# Fitting a nanobody to a strand-and-loop surface of a DUF3617 protein

The site on this DUF3617 family protein from Sphingomonadales posed a problem of mixed chemistry. Its strands and adjoining loop set charged and amide side chains among hydrophobic groups and glycines, so a binder had to cover nonpolar surface without leaving buried polar groups unpaired.

Target sequence: MAAAVAGTLLLAPAAAQSPSMAMLGTLQTGQWDIRYREGSAATRLCVRTGREFIQLKHGGAGACSRFVVEDAPGMVTVQYTCRGNGYGRTSIRRETPALVQIESQGIADGQPFALTAEARRTGACR

Starting nanobody (VHH): EVQLVESGGGLVQAGGSLRLSCVASGIKLGDNARAWYRQPPGNERDWVATILAGLTMYADSVKGRFTVSRDNAKNTLYLQMNSLEPEDTATYYCWDPKRKIWGQGTLVTVSS

Computed backbone of the complex, before any changes:
């Protein structure tokens, strides 16, 4: 599994070129409500790029490496690895620019997880 | 009805090896996450290993000795356990995080 990561010179993000994930850029910015199918408490998220949906279980803390598995106009699937805290695979399907369906599975905090969520834009971020 | 059935446990001498199997019925393993846990006598269940698509991760106590794998044609998850130690004695369970289903478990006893 050792990808030859040769590109750390001068801290440039010279990691393997990733697809753009253009669909995420079509999502409206603002505050989104996230409802989980398994009944967990709903959460709110301020969305600026759409990439905020990738790591719902791991949050945005710390750098995680990402590998795009699928990059289509209606769906993006990303595998990500967070050093020391597991990994995940997240699929985001766009229904409208203000509504997405999210499936994510992996391991976080030493525990396997699987979640399904619907996220809907509800307003401006405060 | 979805079921997970573990097998392959038994008594083995320290230093030995065992391969555990977990056969799924009612669902396909596919690329979904699957995990092995173990419950030592008198203790809580501890995470051992997870496989998701081609990614694997292991608890520190088993790294380098245990390997998780799957065979989608046989709908089976495996745990290869090498260099077994008495501390590996436990009931081993497979876990489906998406459906929140455990198998019934298979006992592994490692003697000195």

Every structure and binding effect described here was computed, not measured. Numbering runs sequentially along each chain and follows no antibody scheme.

At the start, the binder's CDR1 met target Q105, its CDR2 lay along target Y87, and its CDR3 and framework gathered around target P112. Each step was made on the template, meaning the best design up to that point.

## 1. M57→K

With the starting template as the baseline, M57→K lowered predicted affinity. The CDR2 methionine had rested against target G86 and I107, and the variant could not be placed reliably on the target. A charge may have been unwelcome on that nonpolar patch.

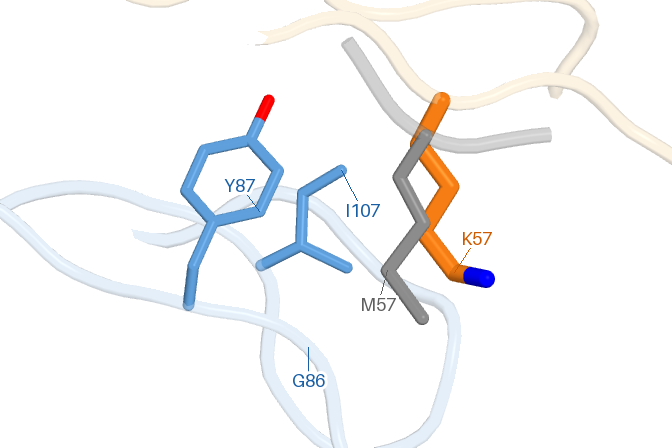
M57→K beside target G86, Y87 and I107, with the old side chain gray, the new one orange and target residues blue. The close-ups each come from a single predicted structure, whose polar contacts are dashed; the description keeps to bonds found in a majority of the models.

## 2. A33→W + L52→K + L55→F

With A33→W + L52→K + L55→F, the modelled affinity fell. Binder A33 had hydrogen-bonded through its backbone to target Q105, L52 had covered target Y87, G88, R89 and Q105, and L55 had met target Q79 and Y87. No dependable complex emerged. Crowding by tryptophan or repulsion between lysine and target R89 could have been responsible.

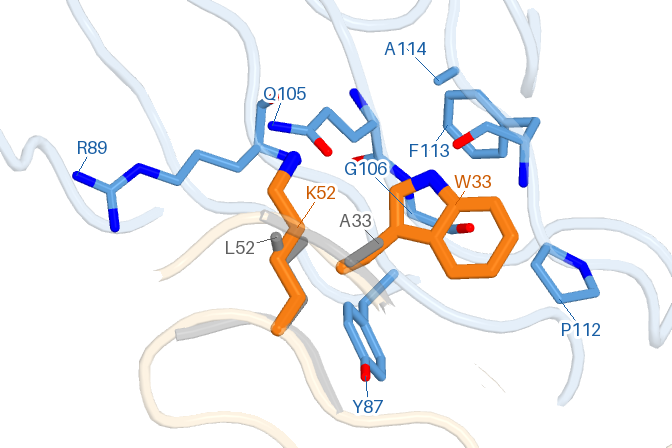
L52→K and A33→W laid onto the earlier pose, near target Y87, R89, Q105 and P112.

## 3. T50→A + L55→E + T56→G

Relative to the template, T50→A + L55→E + T56→G seemed to disfavor complex formation in the prediction. All three CDR2 residues had bordered target Y87, with T50 and L55 making backbone hydrogen bonds and T56 only grazing it. The variant's placement was uncertain, though glycine might have loosened this stretch of backbone.

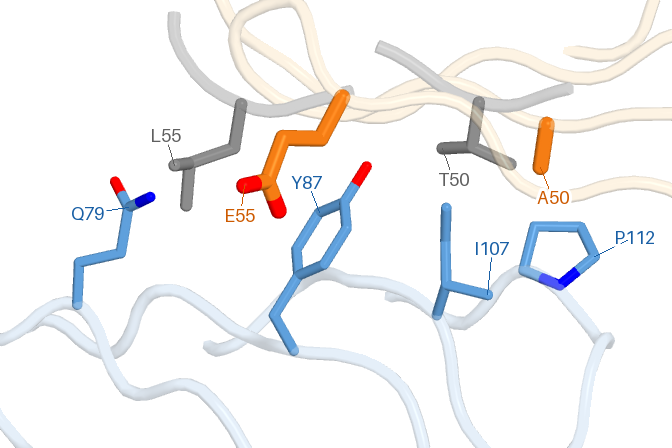
L55→E and T50→A with target Q79, Y87, I107 and P112.

## 4. L55→N + K98→V

With L55→N + K98→V in place, the target was predicted to be engaged about as well as by the template, which was retained. Binder N55 gave up target Q79 but kept the packing and backbone bond with Y87, while V98 touched target A114 as lysine had. Leucine was apparently not essential for holding Y87.

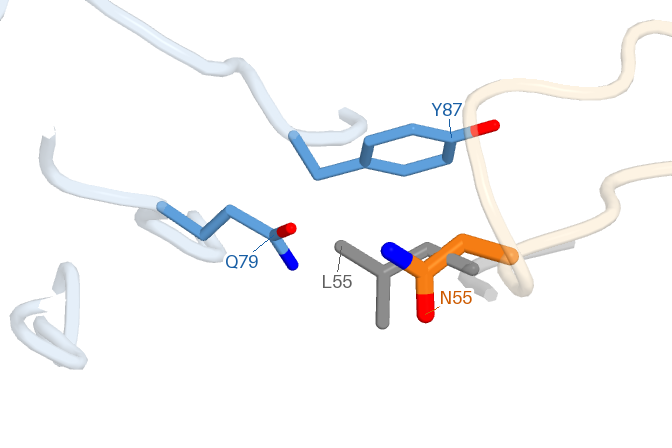
L55→N beside target Q79 and Y87.

## 5. N32→V + A35→P

The computed binding outcome for N32→V + A35→P, compared with the template, was a loss. Binder N32 had hydrogen-bonded to target Q105, and A35 had sat against target P112. Valine lacks a polar side chain and proline lacks a backbone NH, but without a credible pose neither could be singled out.

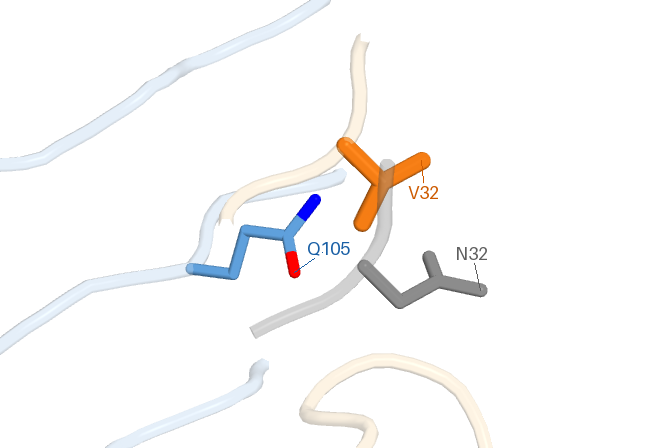
N32→V next to target Q105.

## 6. N32→D

According to the structural model, N32→D increased binding, and the variant became the template. Aspartate preserved the hydrogen bond and packing with target Q105, while binder P97 lost touch with target F113. These contacts did not explain the gain, although a negative charge may have suited the neighborhood of target R89.

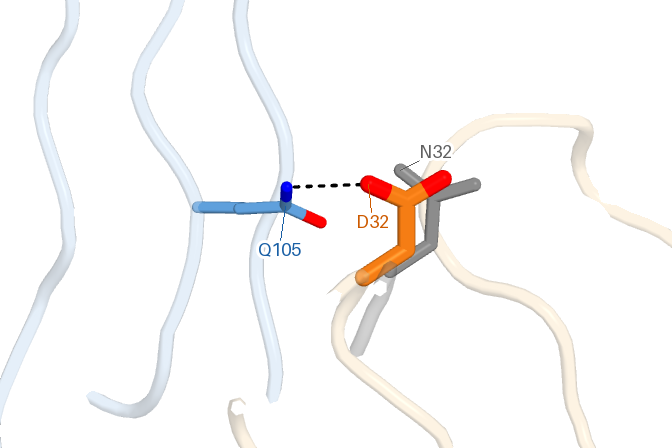
N32→D next to target Q105.

## 7. A53→N + K98→W

Against that template, A53→N + K98→W raised predicted affinity, and both changes were carried forward. Binder K98 had by then formed a salt bridge with target E103. Tryptophan traded it for packing across target E103, Q105, A114 and L115, plus a hydrogen bond to Q105. Binder D32 also gained a salt bridge with target R89.

Binder N53, like alanine, only skimmed target Q79 and R89. The indole, a broad nonpolar face with a polar NH, was therefore the likelier contributor, though it was not tested alone.

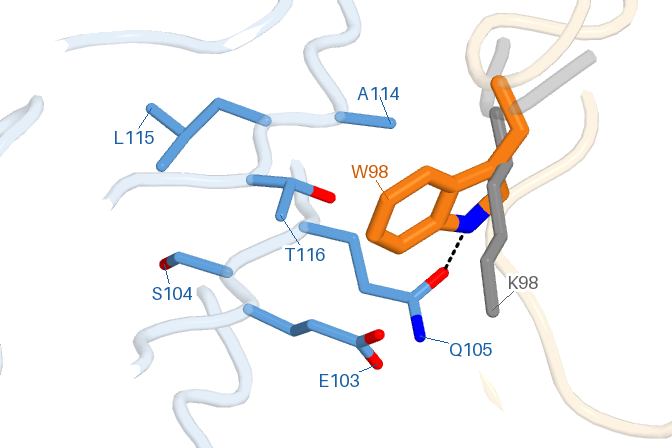
K98→W among target E103, Q105, A114 and L115.

## 8. D32→T + A33→Y + T56→I

With D32→T + A33→Y + T56→I, the expected affinity fell sharply, and no trustworthy pose remained. Threonine removed the carboxylate that had engaged target R89 and Q105, and tyrosine may have crowded the neighboring backbone bond to Q105. Binder T56 had made only glancing contact with target Y87.

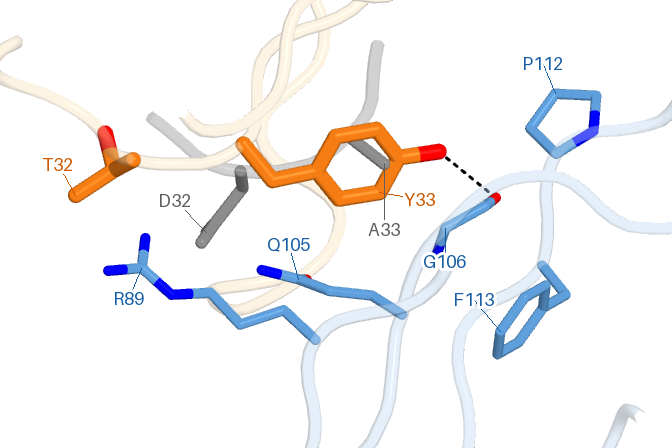
A33→Y and D32→T with target R89, Q105, G106, P112 and F113.

## 9. D32→N + W98→L

Relative to the template, D32→N + W98→L was predicted to disfavor complex formation strongly. Binder D32 and W98 had both held target Q105, and the variant found no convincing position. Asparagine could not supply the charge for target R89, nor leucine the indole's breadth and hydrogen bond, so either loss may have mattered.

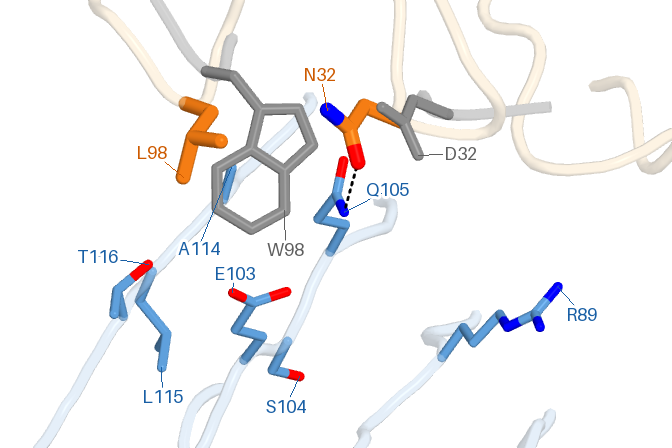
W98→L and D32→N with target R89, E103, Q105, A114 and L115.

## 10. M57→K

With M57→K in place, the modelled target was engaged worse than by the current template. This time a pose held, and lysine lay against target G86 and I107 just as methionine had. The contacts alone gave no explanation, but the cost of partly desolvating a charge was a plausible one.

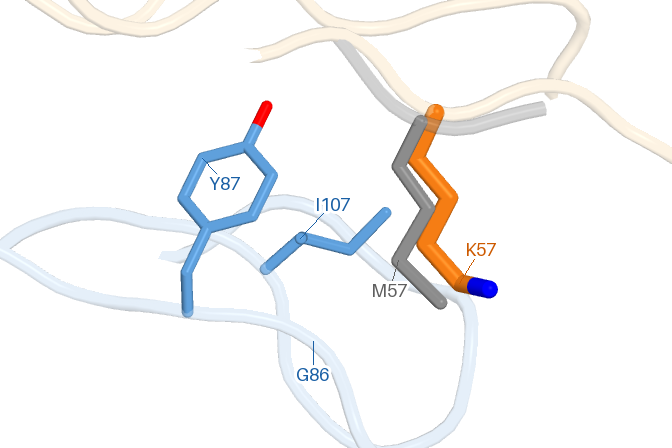
M57→K beside target G86, Y87 and I107.

## 11. A33→L + L52→A + K100→Y

For A33→L + L52→A + K100→Y, the predicted outcome against the template was a large loss, with no reliable binding geometry. Alanine removed most of the side chain that had spanned target Y87, G88, R89 and Q105, while leucine added bulk beside the backbone bond to Q105. Binder K100 had scarcely reached target A114 and seemed a less likely cause.

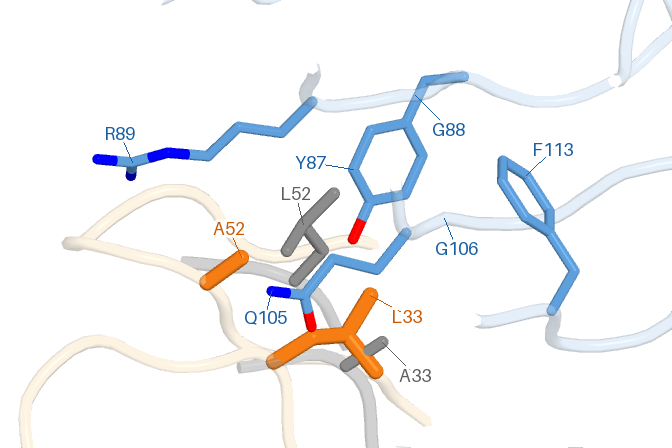
A33→L and L52→A with target Y87, G88, R89 and Q105.

## 12. D31→N + A33→V + L55→F

According to the model, D31→N + A33→V + L55→F increased binding, and all three changes entered the template. Binder V33 kept the backbone bond to target Q105 and added packing against Q105 and G106. F55 reproduced leucine's contacts with target Q79 and Y87, and N31 remained at the fringe of target R89. Valine plausibly filled a small space over the glycine, although its share of the gain was not isolated.

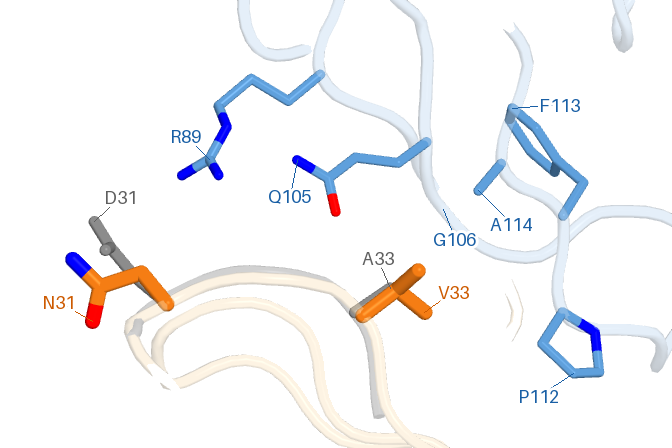
A33→V and D31→N with target R89, Q105, G106 and P112.

## 13. K28→A + T56→I + M57→K

K28→A + T56→I + M57→K kept predicted affinity near the template's baseline and was not adopted. Binder A28 and I56 made no lasting contact, and K57 retained target I107 but not G86. Binder W47 left target I107 and P112 for Q111 and a hydrogen bond to the G110 backbone. Meanwhile binder V33 reached target P112, and F55 lost target Q79. This rearrangement may have offset the cost of lysine.

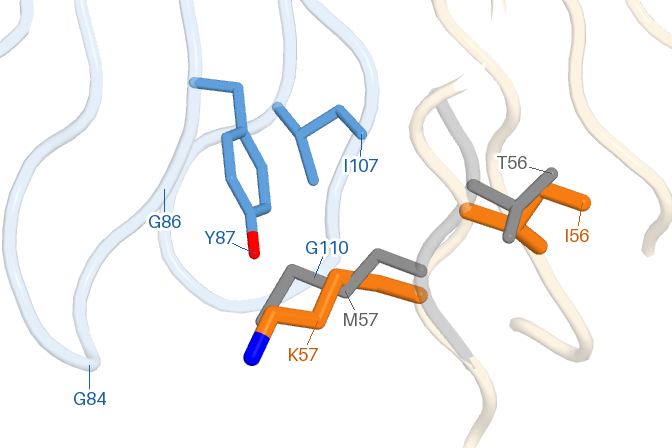
M57→K and T56→I with target G86, Y87, I107 and G110.

## 14. V33→M + L52→M

With V33→M + L52→M, the computed affinity fell steeply. Binder V33 and L52 had both pressed against target Q105, and the variant had no well-defined bound arrangement. Since methionine is also hydrophobic, the result suggested that length and branching mattered at one or both positions.

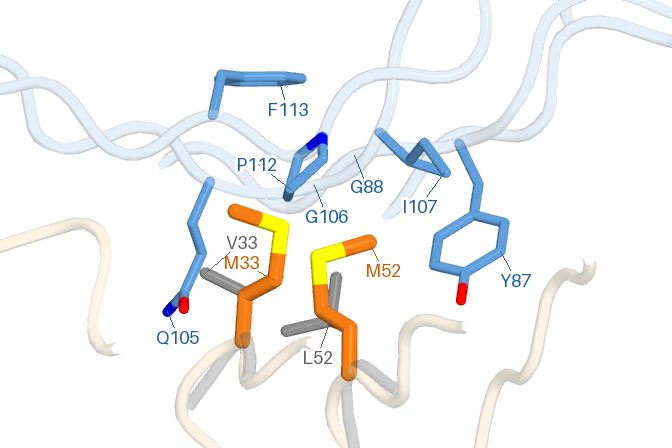
L52→M and V33→M laid onto the earlier pose, near target Y87, G88, Q105 and G106.

## 15. D32→N + W98→K

Relative to the template, D32→N + W98→K seemed to weigh heavily against complex formation in the model. Binder N32 kept a hydrogen bond to target Q105 but lost the packing there and the salt bridge with R89. K98 touched only target A114, and binder P97 replaced W47 against target P112. Restoring these starting residues supported the joint value of aspartate and tryptophan.

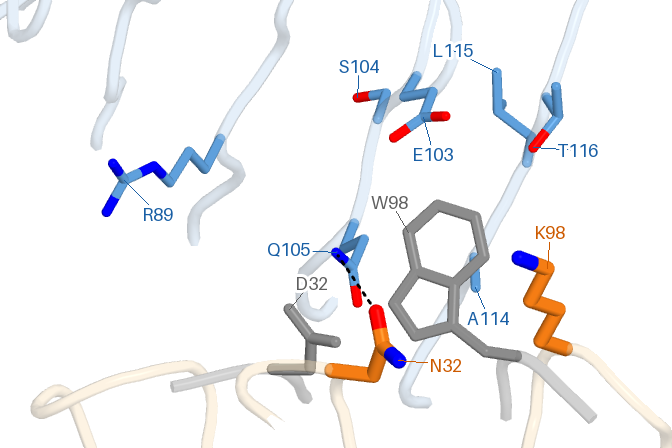
W98→K and D32→N with target R89, E103, Q105, A114 and L115.

## 16. A35→P

With A35→P in place, the target was predicted to be engaged less well than by the template. Proline still met target P112, but binder Y37 lost its hydrogen bond to target Q111, and T50 came off target I107. New hydrogen bonds from binder N31 and N53 to target R89 and Q79, respectively, evidently did not compensate. Proline may have distorted the strand facing the target loop.

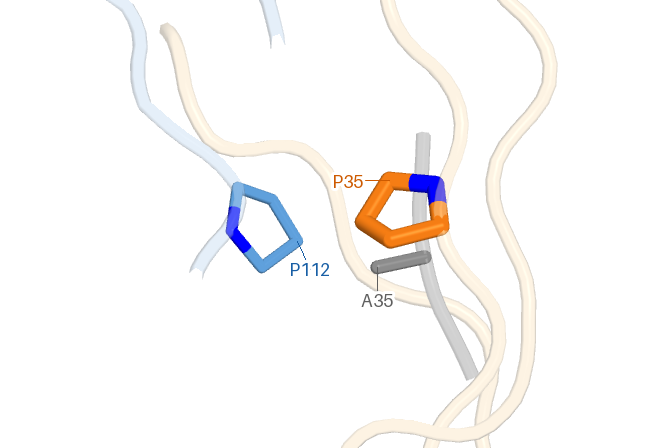
A35→P against target P112.

## 17. R34→Y + T56→I + M57→K

The computed outcome for R34→Y + T56→I + M57→K was roughly a wash, so the template stood. Binder Y34 and I56 had no persistent partners, and K57 held only target I107. Binder W47 again shifted from target I107 and P112 to Q111. Both W47 and T50 bonded to the target G110 backbone, while V33 lost target G106. As in step 13, gains and losses appeared to balance.

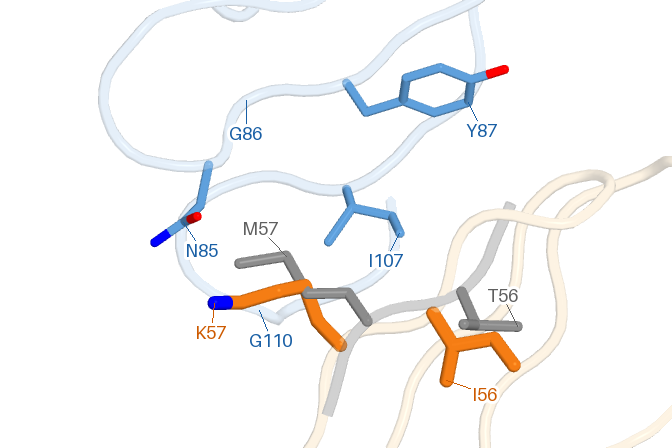
M57→K and T56→I with target G86, Y87, I107 and G110.

## The final design and what the target wanted

The best design came from step 12 and carried D31→N + N32→D + A33→V + A53→N + L55→F + K98→W. It was predicted to bind far better than the starting nanobody, with moderate confidence in the modelled interface.

Final sequence: EVQLVESGGGLVQAGGSLRLSCVASGIKLGNDVRAWYRQPPGNERDWVATILNGFTMYADSVKGRFTVSRDNAKNTLYLQMNSLEPEDTATYYCWDPWRKIWGQGTLVTVSS

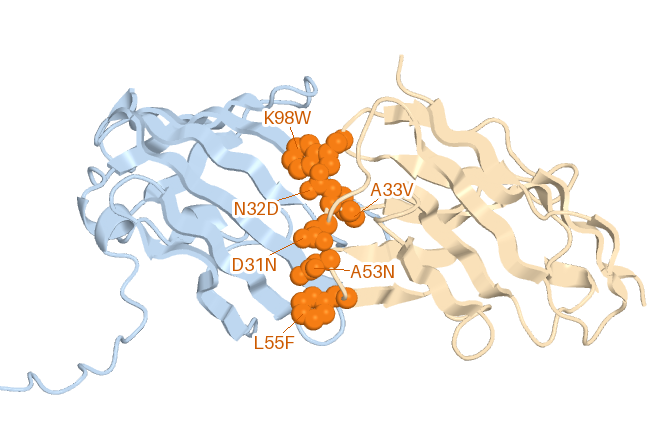
The final complex, with the target pale blue, the binder pale orange and side chains that differ from the start as orange spheres.

The predictions favored a binder that surrounded target Q105. That meant aspartate at binder position 32, also pairing with target R89, a compact valine at 33, leucine at 52, and tryptophan at 98 reaching across to target E103, A114 and L115. Of these, only aspartate was tested alone. Binder position 55 was more permissive, since leucine, asparagine and phenylalanine all kept the backbone bond to target Y87. The target loop from I107 to P112 was held by binder A35, Y37, W47, T50 and M57, an uncharged surface of small, aromatic and hydrophobic side chains.

The predictions disfavored proline at binder position 35 and giving up D32 and W98 together. Residues larger than valine at 33 and replacements of L52 appeared only in losing variants, though always alongside other changes. Lysine at 57 lost on its own and was merely neutral in later combinations containing T56→I, so the models favored keeping methionine against target G86 and I107.